Q: An exposed tryptophan sits among arginines and tyrosines on a mostly helical face of a transcriptional regulator-like protein from Paenibacillaceae. What does an antibody Fv need to bind there?

The target sequence: MADDFGVEEISDHLGISCSYFSLLFKQHYNETFLEYLTRQRMELAKSLLVMTDKSITQIGKRAGYSERWYFTRVFYKYTGMAPTEYRDKHMEISERRDHHHAST

The starting Fv: VH: EVQLVESGGGLVQPGGSLRLSCAASGFTFSKHDMNWVRQAPGKGLEWVGQIYKDGDIITTHYAESVKGRFTISRDDSKNSLYLQMNSLKTEDTAVYYCARFDNIPTKPHYWGQGTTVTVSS VL: DIVMTQTPLSLSVTPGQPASISCKSSQSLLDINGITFLNWVLQKPGQSPQRLIYEASNRDSGVPDRFSGSGSGTDFTLKISRVEAEDVGVYYCMQEMPTVTFGQGTKLEIK

Predicted starting complex, target first:
């Protein structure tokens, strides 16, 4: 599952209730804090998929997900493709760019 | 087109063993989670287990009713899924289906035709 | 283990009339990201099973729009707005969090 820091910790730091934090966050960002955090984690996963050759499990763990199957379903929901498909598409683009550069 | 073809079913005595095979074609077998599902005569569907690859690691999960007796394995070079059944009981009598349940929800499920296992004295 | 309970277990319907099948899970199938891990599967007589609905309410390709799924959390419903002869078979709800369990099945017959 996703790691550790959540609404409770932030609410305690700010000195307000969890319910009040969630309401304010939703009003300001038009999404829940958990939705926002998930989106940020998916952006990190995208970067790791493109820039490294780490396994899907390793990338999921770095993005805060202990289980590959759950990471894969969340990633699909937020991007429209599986982590492996995302990597293959962007690895192909990166290889084309590198190949052009090397040819010069 | 995706095809899954089970084989290896037959008659076996209680306490015996049997190995089922599933030949897969029409997709990149190594990239997909695979499942076994069974159906006893006149009964509903019962999931047996699944196997998937996570990097170099093979992970399996089993229904409680078969844990310790059944082993799922795969050979990606042969596009084949296997079910080793040991310590068979009469309640293991069923049609056994090989199935691809995709972790991507918009991709369809695929099922084989089934192979029949009968455990009887 | 997540227990899936279907009602009714048998349903006899006049052609052209609606049908409704209920499925209840022992635990919520809705996760914090809004993903619902509930499918509906049909096994027609003499055939292998086939999925009809994924994530509670989405029809698979080729599934007629007379089939609709609804529900959230622990309570789910499959509806057929107008039952046709080819709809006979056994309907199962199926959860995949991440192990798989099926309901007992609901046999649909034409009367």
């Amino acid at each position: 599952m996703a790691d550790d820091f959540g609404v409770e910790e932030i609410s305690d730091h700010l000195g307000i209730s969890c319910s009040y934090f969630s309401l304010l966050f939703k009003q300001h960002y038009n999404e829940t804090f958990l939705e926002y955090l998930t989106r940020q984690r998916m952006e990190l996963a995208k970067s790791l998929l493109v820039m490294t050759d780490k396994s899907i499990t390793q990338i999921g763990k770095r993005a805060g997900y202990s289980e590959r199957w759950y990471f894969t379903r969340v990633f699909y929901k937020y991007t429209g493709m599986a982590p492996t498909e995302y990597r293959d598409k962007h690895m192909e683009i990166s290889e084309r760019r590198d190949h052009h550069h090397a040819s010069t | 087109e995706v095809q899954l073809v089970e084989s290896g079913g037959g008659l076996v005595q209680p306490g015996g063993s049997l190995r089922l095979s599933c030949a897969a074609s029409g997709f990149t077998f190594s990239k997909h989670d695979m499942n076994w599902v069974r159906q006893a005569p006149g009964k509903g569907l019962e999931w047996v287990g699944q196997i998937y690859k996570d990097g170099d690691i093979i992970t399996t999960h089993y229904a409680e009713s078969v844990k310790g007796r059944f082993t799922i394995s795969r050979d990606d070079s042969k596009n084949s899924l296997y079910l080793q059944m040991n310590s068979l009981k009469t309640e293991d009598t069923a049609v056994y289906y090989c199935a691809r349940f995709d972790n991507i929800p918009t991709k369809p499920h695929y099922w084989g035709q089934g192979t029949t296992v009968t455990v009887s004295s | 283990d997540i227990v899936m309970t279907q009602t009714p277990l048998s349903l006899s319907v006049t052609p052209g009339q609606p049908a409704s099948i209920s499925c209840k899970s022992s635990q919520s199938l809705l996760d914090i990201n809004g993903i619902t891990f509930l499918n509906w599967v049909l096994q027609k007589p003499g055939q292998s099973p086939q999925r009809l609905i994924y994530e509670a309410s989405n029809r698979d390709s080729g599934v007629p729009d007379r089939f609709s799924g609804s529900g959230s959390g622990t309570d789910f419903t499959l509806k057929i707005s107008r039952v046709e002869a080819e709809d006979v078979g056994v309907y199962y709800c199926m959860q995949e969090m991440p192990t798989v369990t099926f309901g007992q099945g609901t046999k649909l017959e034409i009367k």

A: Substitutions can be compared for clues, with residues numbered sequentially along each chain. All structures and binding outcomes here are computed, and would need experiments to confirm them.

Q: Tell me if heavy Asp33→Phe compromises binding.

A: No, predicted binding is intact, and the start remains the running best. This CDR-H1 position trades a salt bridge with target Arg68 for packing against target Trp69. Heavy Asp54 takes over the bridge, which may compensate.

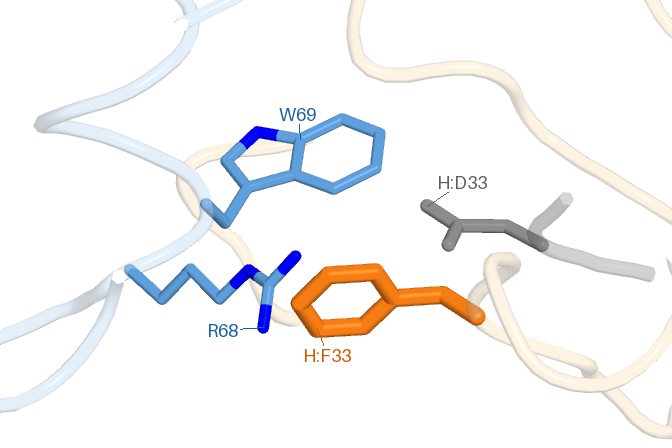
Heavy Asp33→Phe, with the old side chain gray, the new one orange, and target Arg68 and Trp69 blue. In every panel, a dashed line is a polar contact in that particular model; the text goes by what most predictions agree on, which may be fewer bonds.

Q: Is the heavy Asn103→Leu variant going to bind the target worse?

A: No, better by prediction, and it becomes the running best. In CDR-H3, asparagine hydrogen-bonds to the backbone of target Trp69 and touches Thr72. Leucine rests against both, while its backbone hydrogen-bonds to target Arg73. A nonpolar side chain seems to suit this patch.

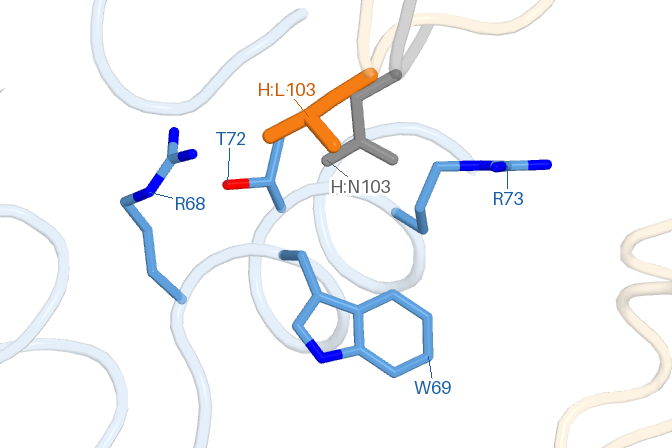
Heavy Asn103→Leu with target Trp69, Thr72 and Arg73.

Q: I need a binder at least as good as the running best. Does light Phe37→Gly clear that bar?

A: Yes, it is predicted to match, though it isn't kept. CDR-L1 loses a ring lying against target Trp69, Tyr70 and Arg73. Light Asn33 and Ile35 shift their contacts toward target Tyr70, perhaps offsetting the loss.

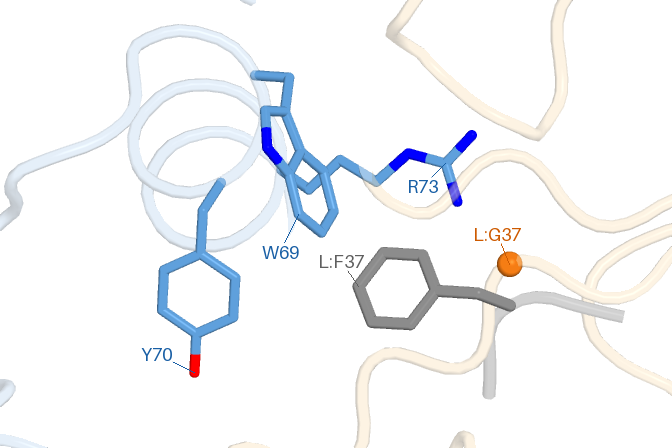
Light Phe37→Gly with target Trp69, Tyr70 and Arg73.

Q: Tell me if light Asn33→Lys compromises binding.

A: Yes, predicted binding is compromised, so asparagine stays. From CDR-L1, it hydrogen-bonds to target Thr38 and Tyr70 and touches Val74. Lysine gains a salt bridge with target Asp3 but loses the Tyr70 bond. Its positive charge may sit poorly near target Lys77.

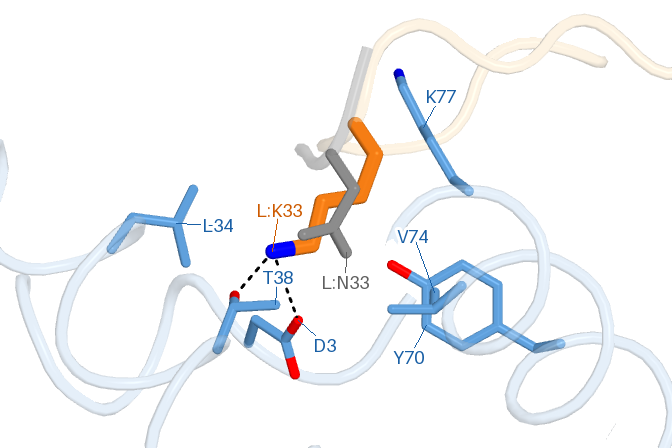
Light Asn33→Lys with target Asp3, Thr38, Tyr70, Val74 and Lys77.

Q: Is the light Asn33→Val variant going to bind worse?

A: No, about equally in the predictions, and the running best stands. Valine retains only the hydrogen bond from its backbone to target Lys77, suggesting that asparagine's side-chain bonds bring little net benefit.

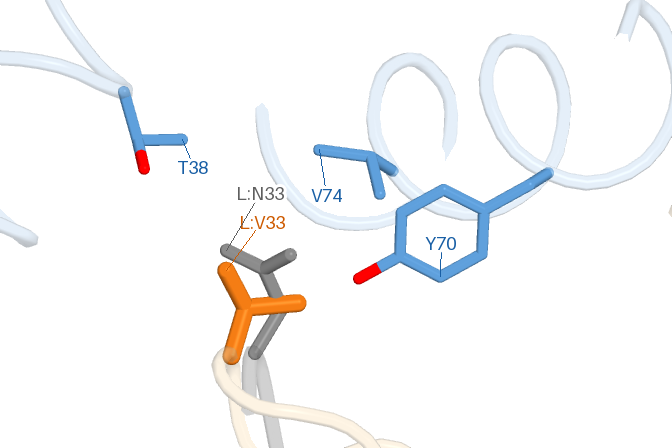
Light Asn33→Val with target Thr38, Tyr70 and Val74.

Q: I need to at least match the running best. Does light Pro98→Val manage that?

A: No, it is predicted to fall short and is dropped. This CDR-L3 proline lies against target Trp69, whereas valine only grazes target Met1. Light Met97 also loses target Trp69, and heavy Asp54 stops packing against target Arg68, so the disturbance appears to spread.

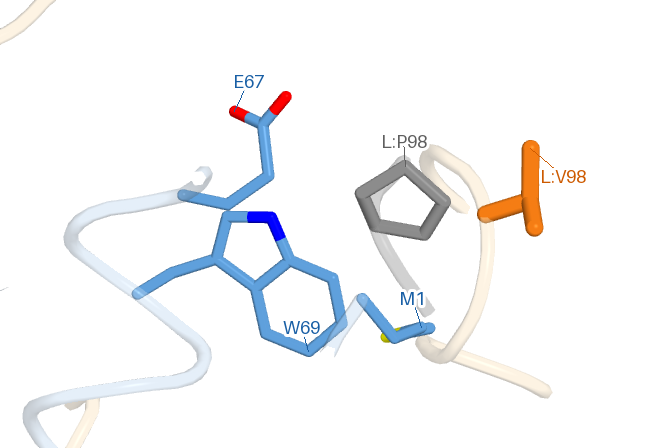
Light Pro98→Val with target Met1, Glu67 and Trp69.

Q: Tell me if light Asp31→Gly compromises binding.

A: Yes, modelled binding weakens, so aspartate stays. This CDR-L1 side chain hydrogen-bonds to target Tyr70 and packs against it. Glycine hardly reaches the tyrosine, which probably explains the cost.

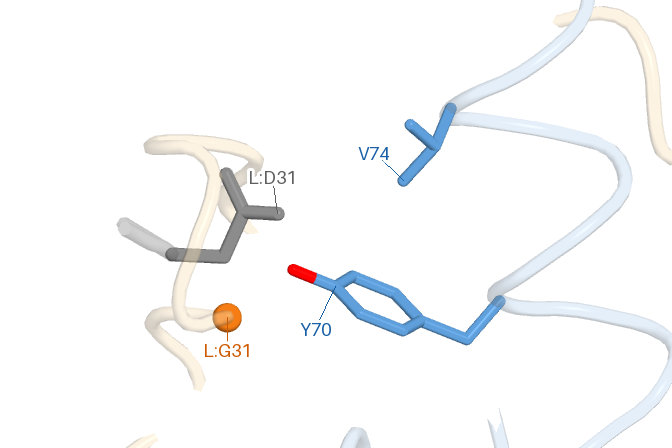
Light Asp31→Gly with target Tyr70 and Val74.

Q: Is the heavy Pro105→Asp variant going to bind worse?

A: Yes, far worse by prediction, and it is discarded. The CDR-H3 proline nestles against target Arg73 and Tyr76. The aspartate design cannot be placed reliably on the target, so its contacts are unknown. Losing proline's rigidity and nonpolar surface is a plausible cause.

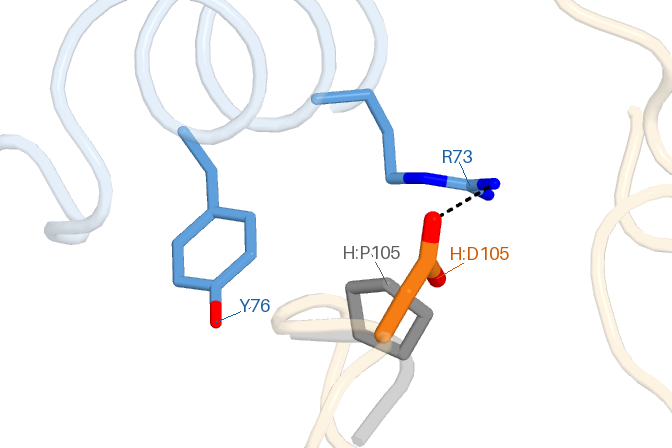
Heavy Pro105→Asp with target Arg73 and Tyr76.

Q: The running best is my bar. Does heavy Thr106→Gly clear it?

A: No, it is expected to fall short, so threonine stays. Its hydrogen bond to target Tyr76 disappears, and glycine makes no lasting contact. The salt bridge from light Glu55 to target Arg73 goes too, possibly because a looser CDR-H3 unsettles its surroundings.

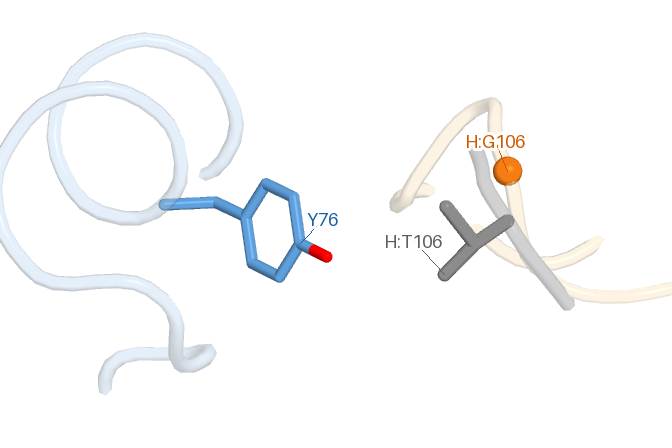
Heavy Thr106→Gly with target Tyr76.

Q: Tell me if heavy Leu103→Tyr compromises binding.

A: Yes, computed binding suffers, and leucine stays. Tyrosine still touches target Trp69 but gives up Thr72 and the backbone bond to Arg73. Heavy Tyr52 and Asp54 also lose their packing against target Arg68. The ring may be too bulky here.

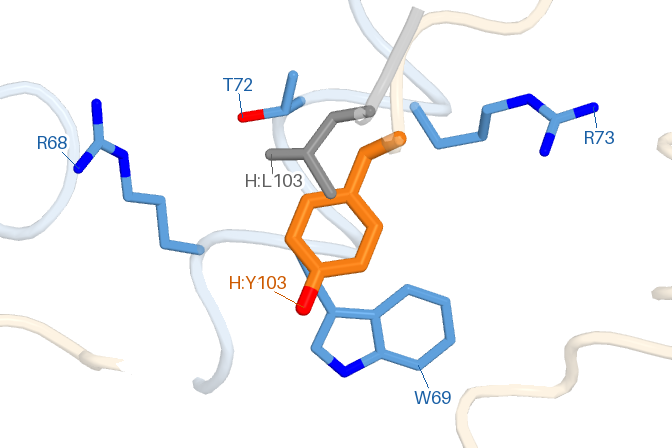
Heavy Leu103→Tyr with target Arg68, Trp69, Thr72 and Arg73.

Q: Is the light Asn33→His variant going to bind worse?

A: No, it is predicted to bind better, and histidine joins heavy Leu103 in the running best. Hydrogen bonds to target Thr38 and Tyr70 give way to one with Tyr78, while the backbone bond to Lys77 persists. The ring packs among target Leu34, Thr38, Tyr70, Val74, Lys77 and Tyr78. A compact polar ring probably fills this pocket better than asparagine, valine or lysine.

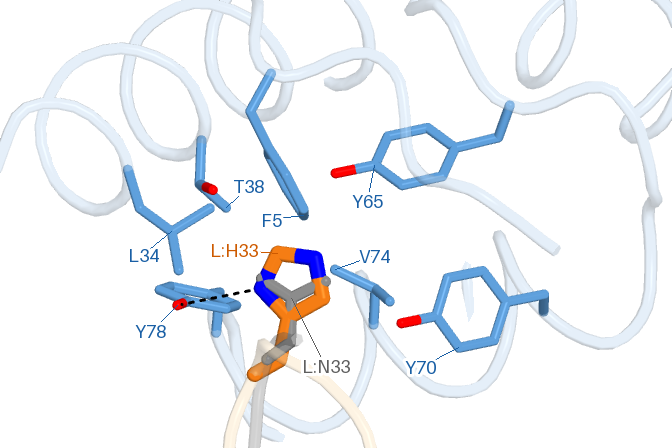
Light Asn33→His with target Leu34, Thr38, Tyr70, Val74 and Tyr78.

Q: I need a design at least as good as that. Does light Pro98→Gly qualify?

A: Yes, it is predicted to surpass it and becomes the running best. Glycine only brushes target Trp69, where proline packs, so the contacts don't explain the gain. Added backbone freedom may help CDR-L3 settle.

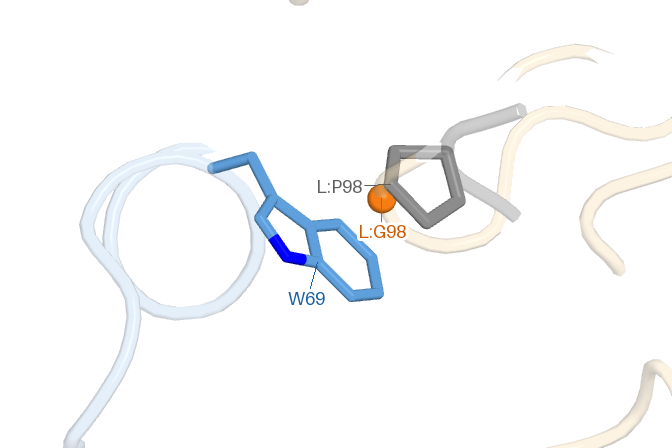
Light Pro98→Gly with target Trp69.

Q: Tell me if light Gly98→Ile compromises binding.

A: Yes, predicted binding is compromised, so glycine stays. Its faint touch on target Trp69 is gone and isoleucine finds no steady partner, although light His33 picks up packing against target Tyr70. Together with valine, this suggests that branched side chains fit the loop poorly.

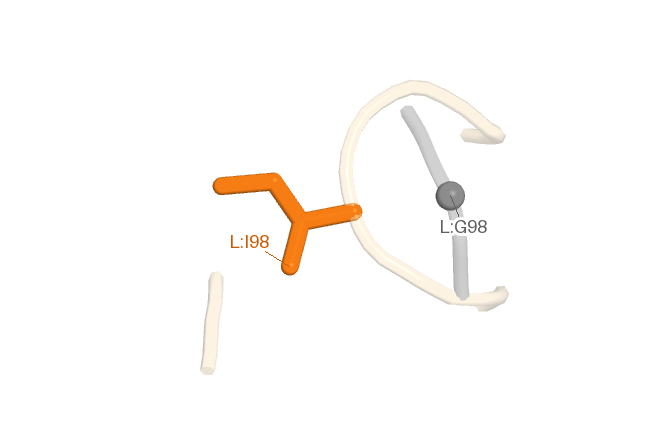
Light Gly98→Ile, with the old binder laid onto the new pose and no target residue close enough to draw.

Q: Is the light Ile35→Met variant going to bind worse?

A: No, about equally as modelled, and isoleucine stays. Both CDR-L1 side chains lie against target Arg73, Val74 and Lys77, and with methionine, light His33 also touches target Leu34. Either nonpolar shape seems adequate for covering the valine and the hydrocarbon stems of the basic residues.

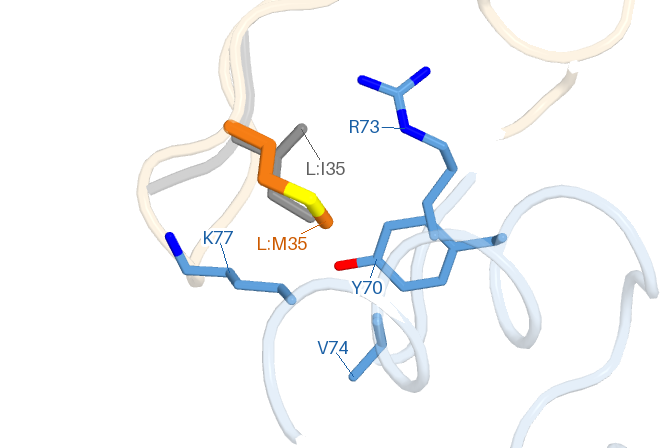
Light Ile35→Met with target Arg73, Val74 and Lys77.

Q: I need a binder no weaker than the running best. Does heavy Tyr52→Asp clear that bar?

A: Yes, it is predicted to match, without replacing it. The CDR-H2 tyrosine leans on target Arg68, which aspartate scarcely reaches. Attraction between opposite charges might make up for the lost packing.

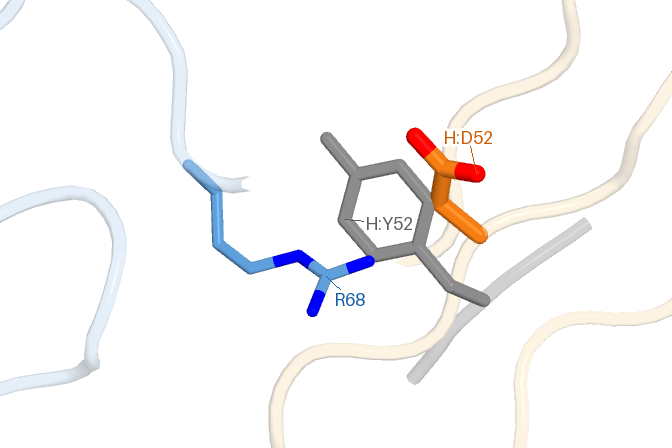
Heavy Tyr52→Asp with target Arg68.

Q: Which design is best overall?

A: The one carrying heavy Asn103→Leu, light Asn33→His and light Pro98→Gly. Its predicted binding is far better than the start's, with moderate confidence in the modelled interface.

Its sequence: VH: EVQLVESGGGLVQPGGSLRLSCAASGFTFSKHDMNWVRQAPGKGLEWVGQIYKDGDIITTHYAESVKGRFTISRDDSKNSLYLQMNSLKTEDTAVYYCARFDLIPTKPHYWGQGTTVTVSS VL: DIVMTQTPLSLSVTPGQPASISCKSSQSLLDIHGITFLNWVLQKPGQSPQRLIYEASNRDSGVPDRFSGSGSGTDFTLKISRVEAEDVGVYYCMQEMGTVTFGQGTKLEIK

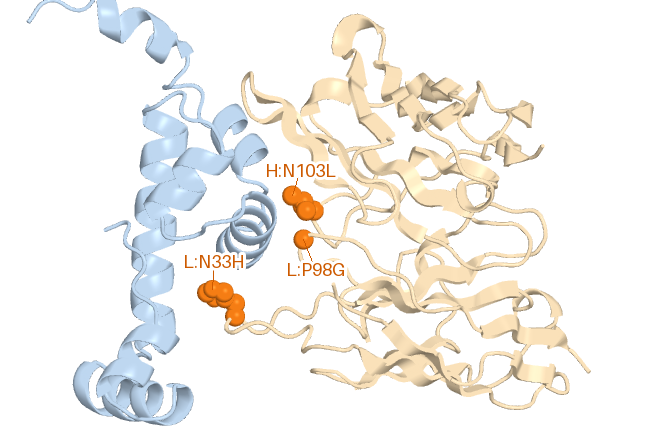
The whole final complex, with the target pale blue, the binder pale orange and side chains that differ from the start as orange spheres.

Q: What does this target want from a binder?

A: The predictions favor a CDR-H3 fitted closely to target Trp69, Thr72, Arg73 and Tyr76, with a medium nonpolar side chain at heavy 103, proline at heavy 105 and a hydrogen-bonding threonine at heavy 106. They also favor aspartate at light 31 for target Tyr70, histidine at light 33 near target Tyr78, and glycine at light 98.

Heavy 33 and 52 and light 35 and 37 tolerate the substitutions tried. Salt bridges from heavy Lys31, heavy Lys107 and light Glu55 reach target Asp88, Glu85 and Arg73 respectively, though no design isolates their value.

The predictions argue against tyrosine at heavy 103, lysine at light 33, valine or isoleucine at light 98, glycine at light 31 or heavy 106, and above all aspartate at heavy 105.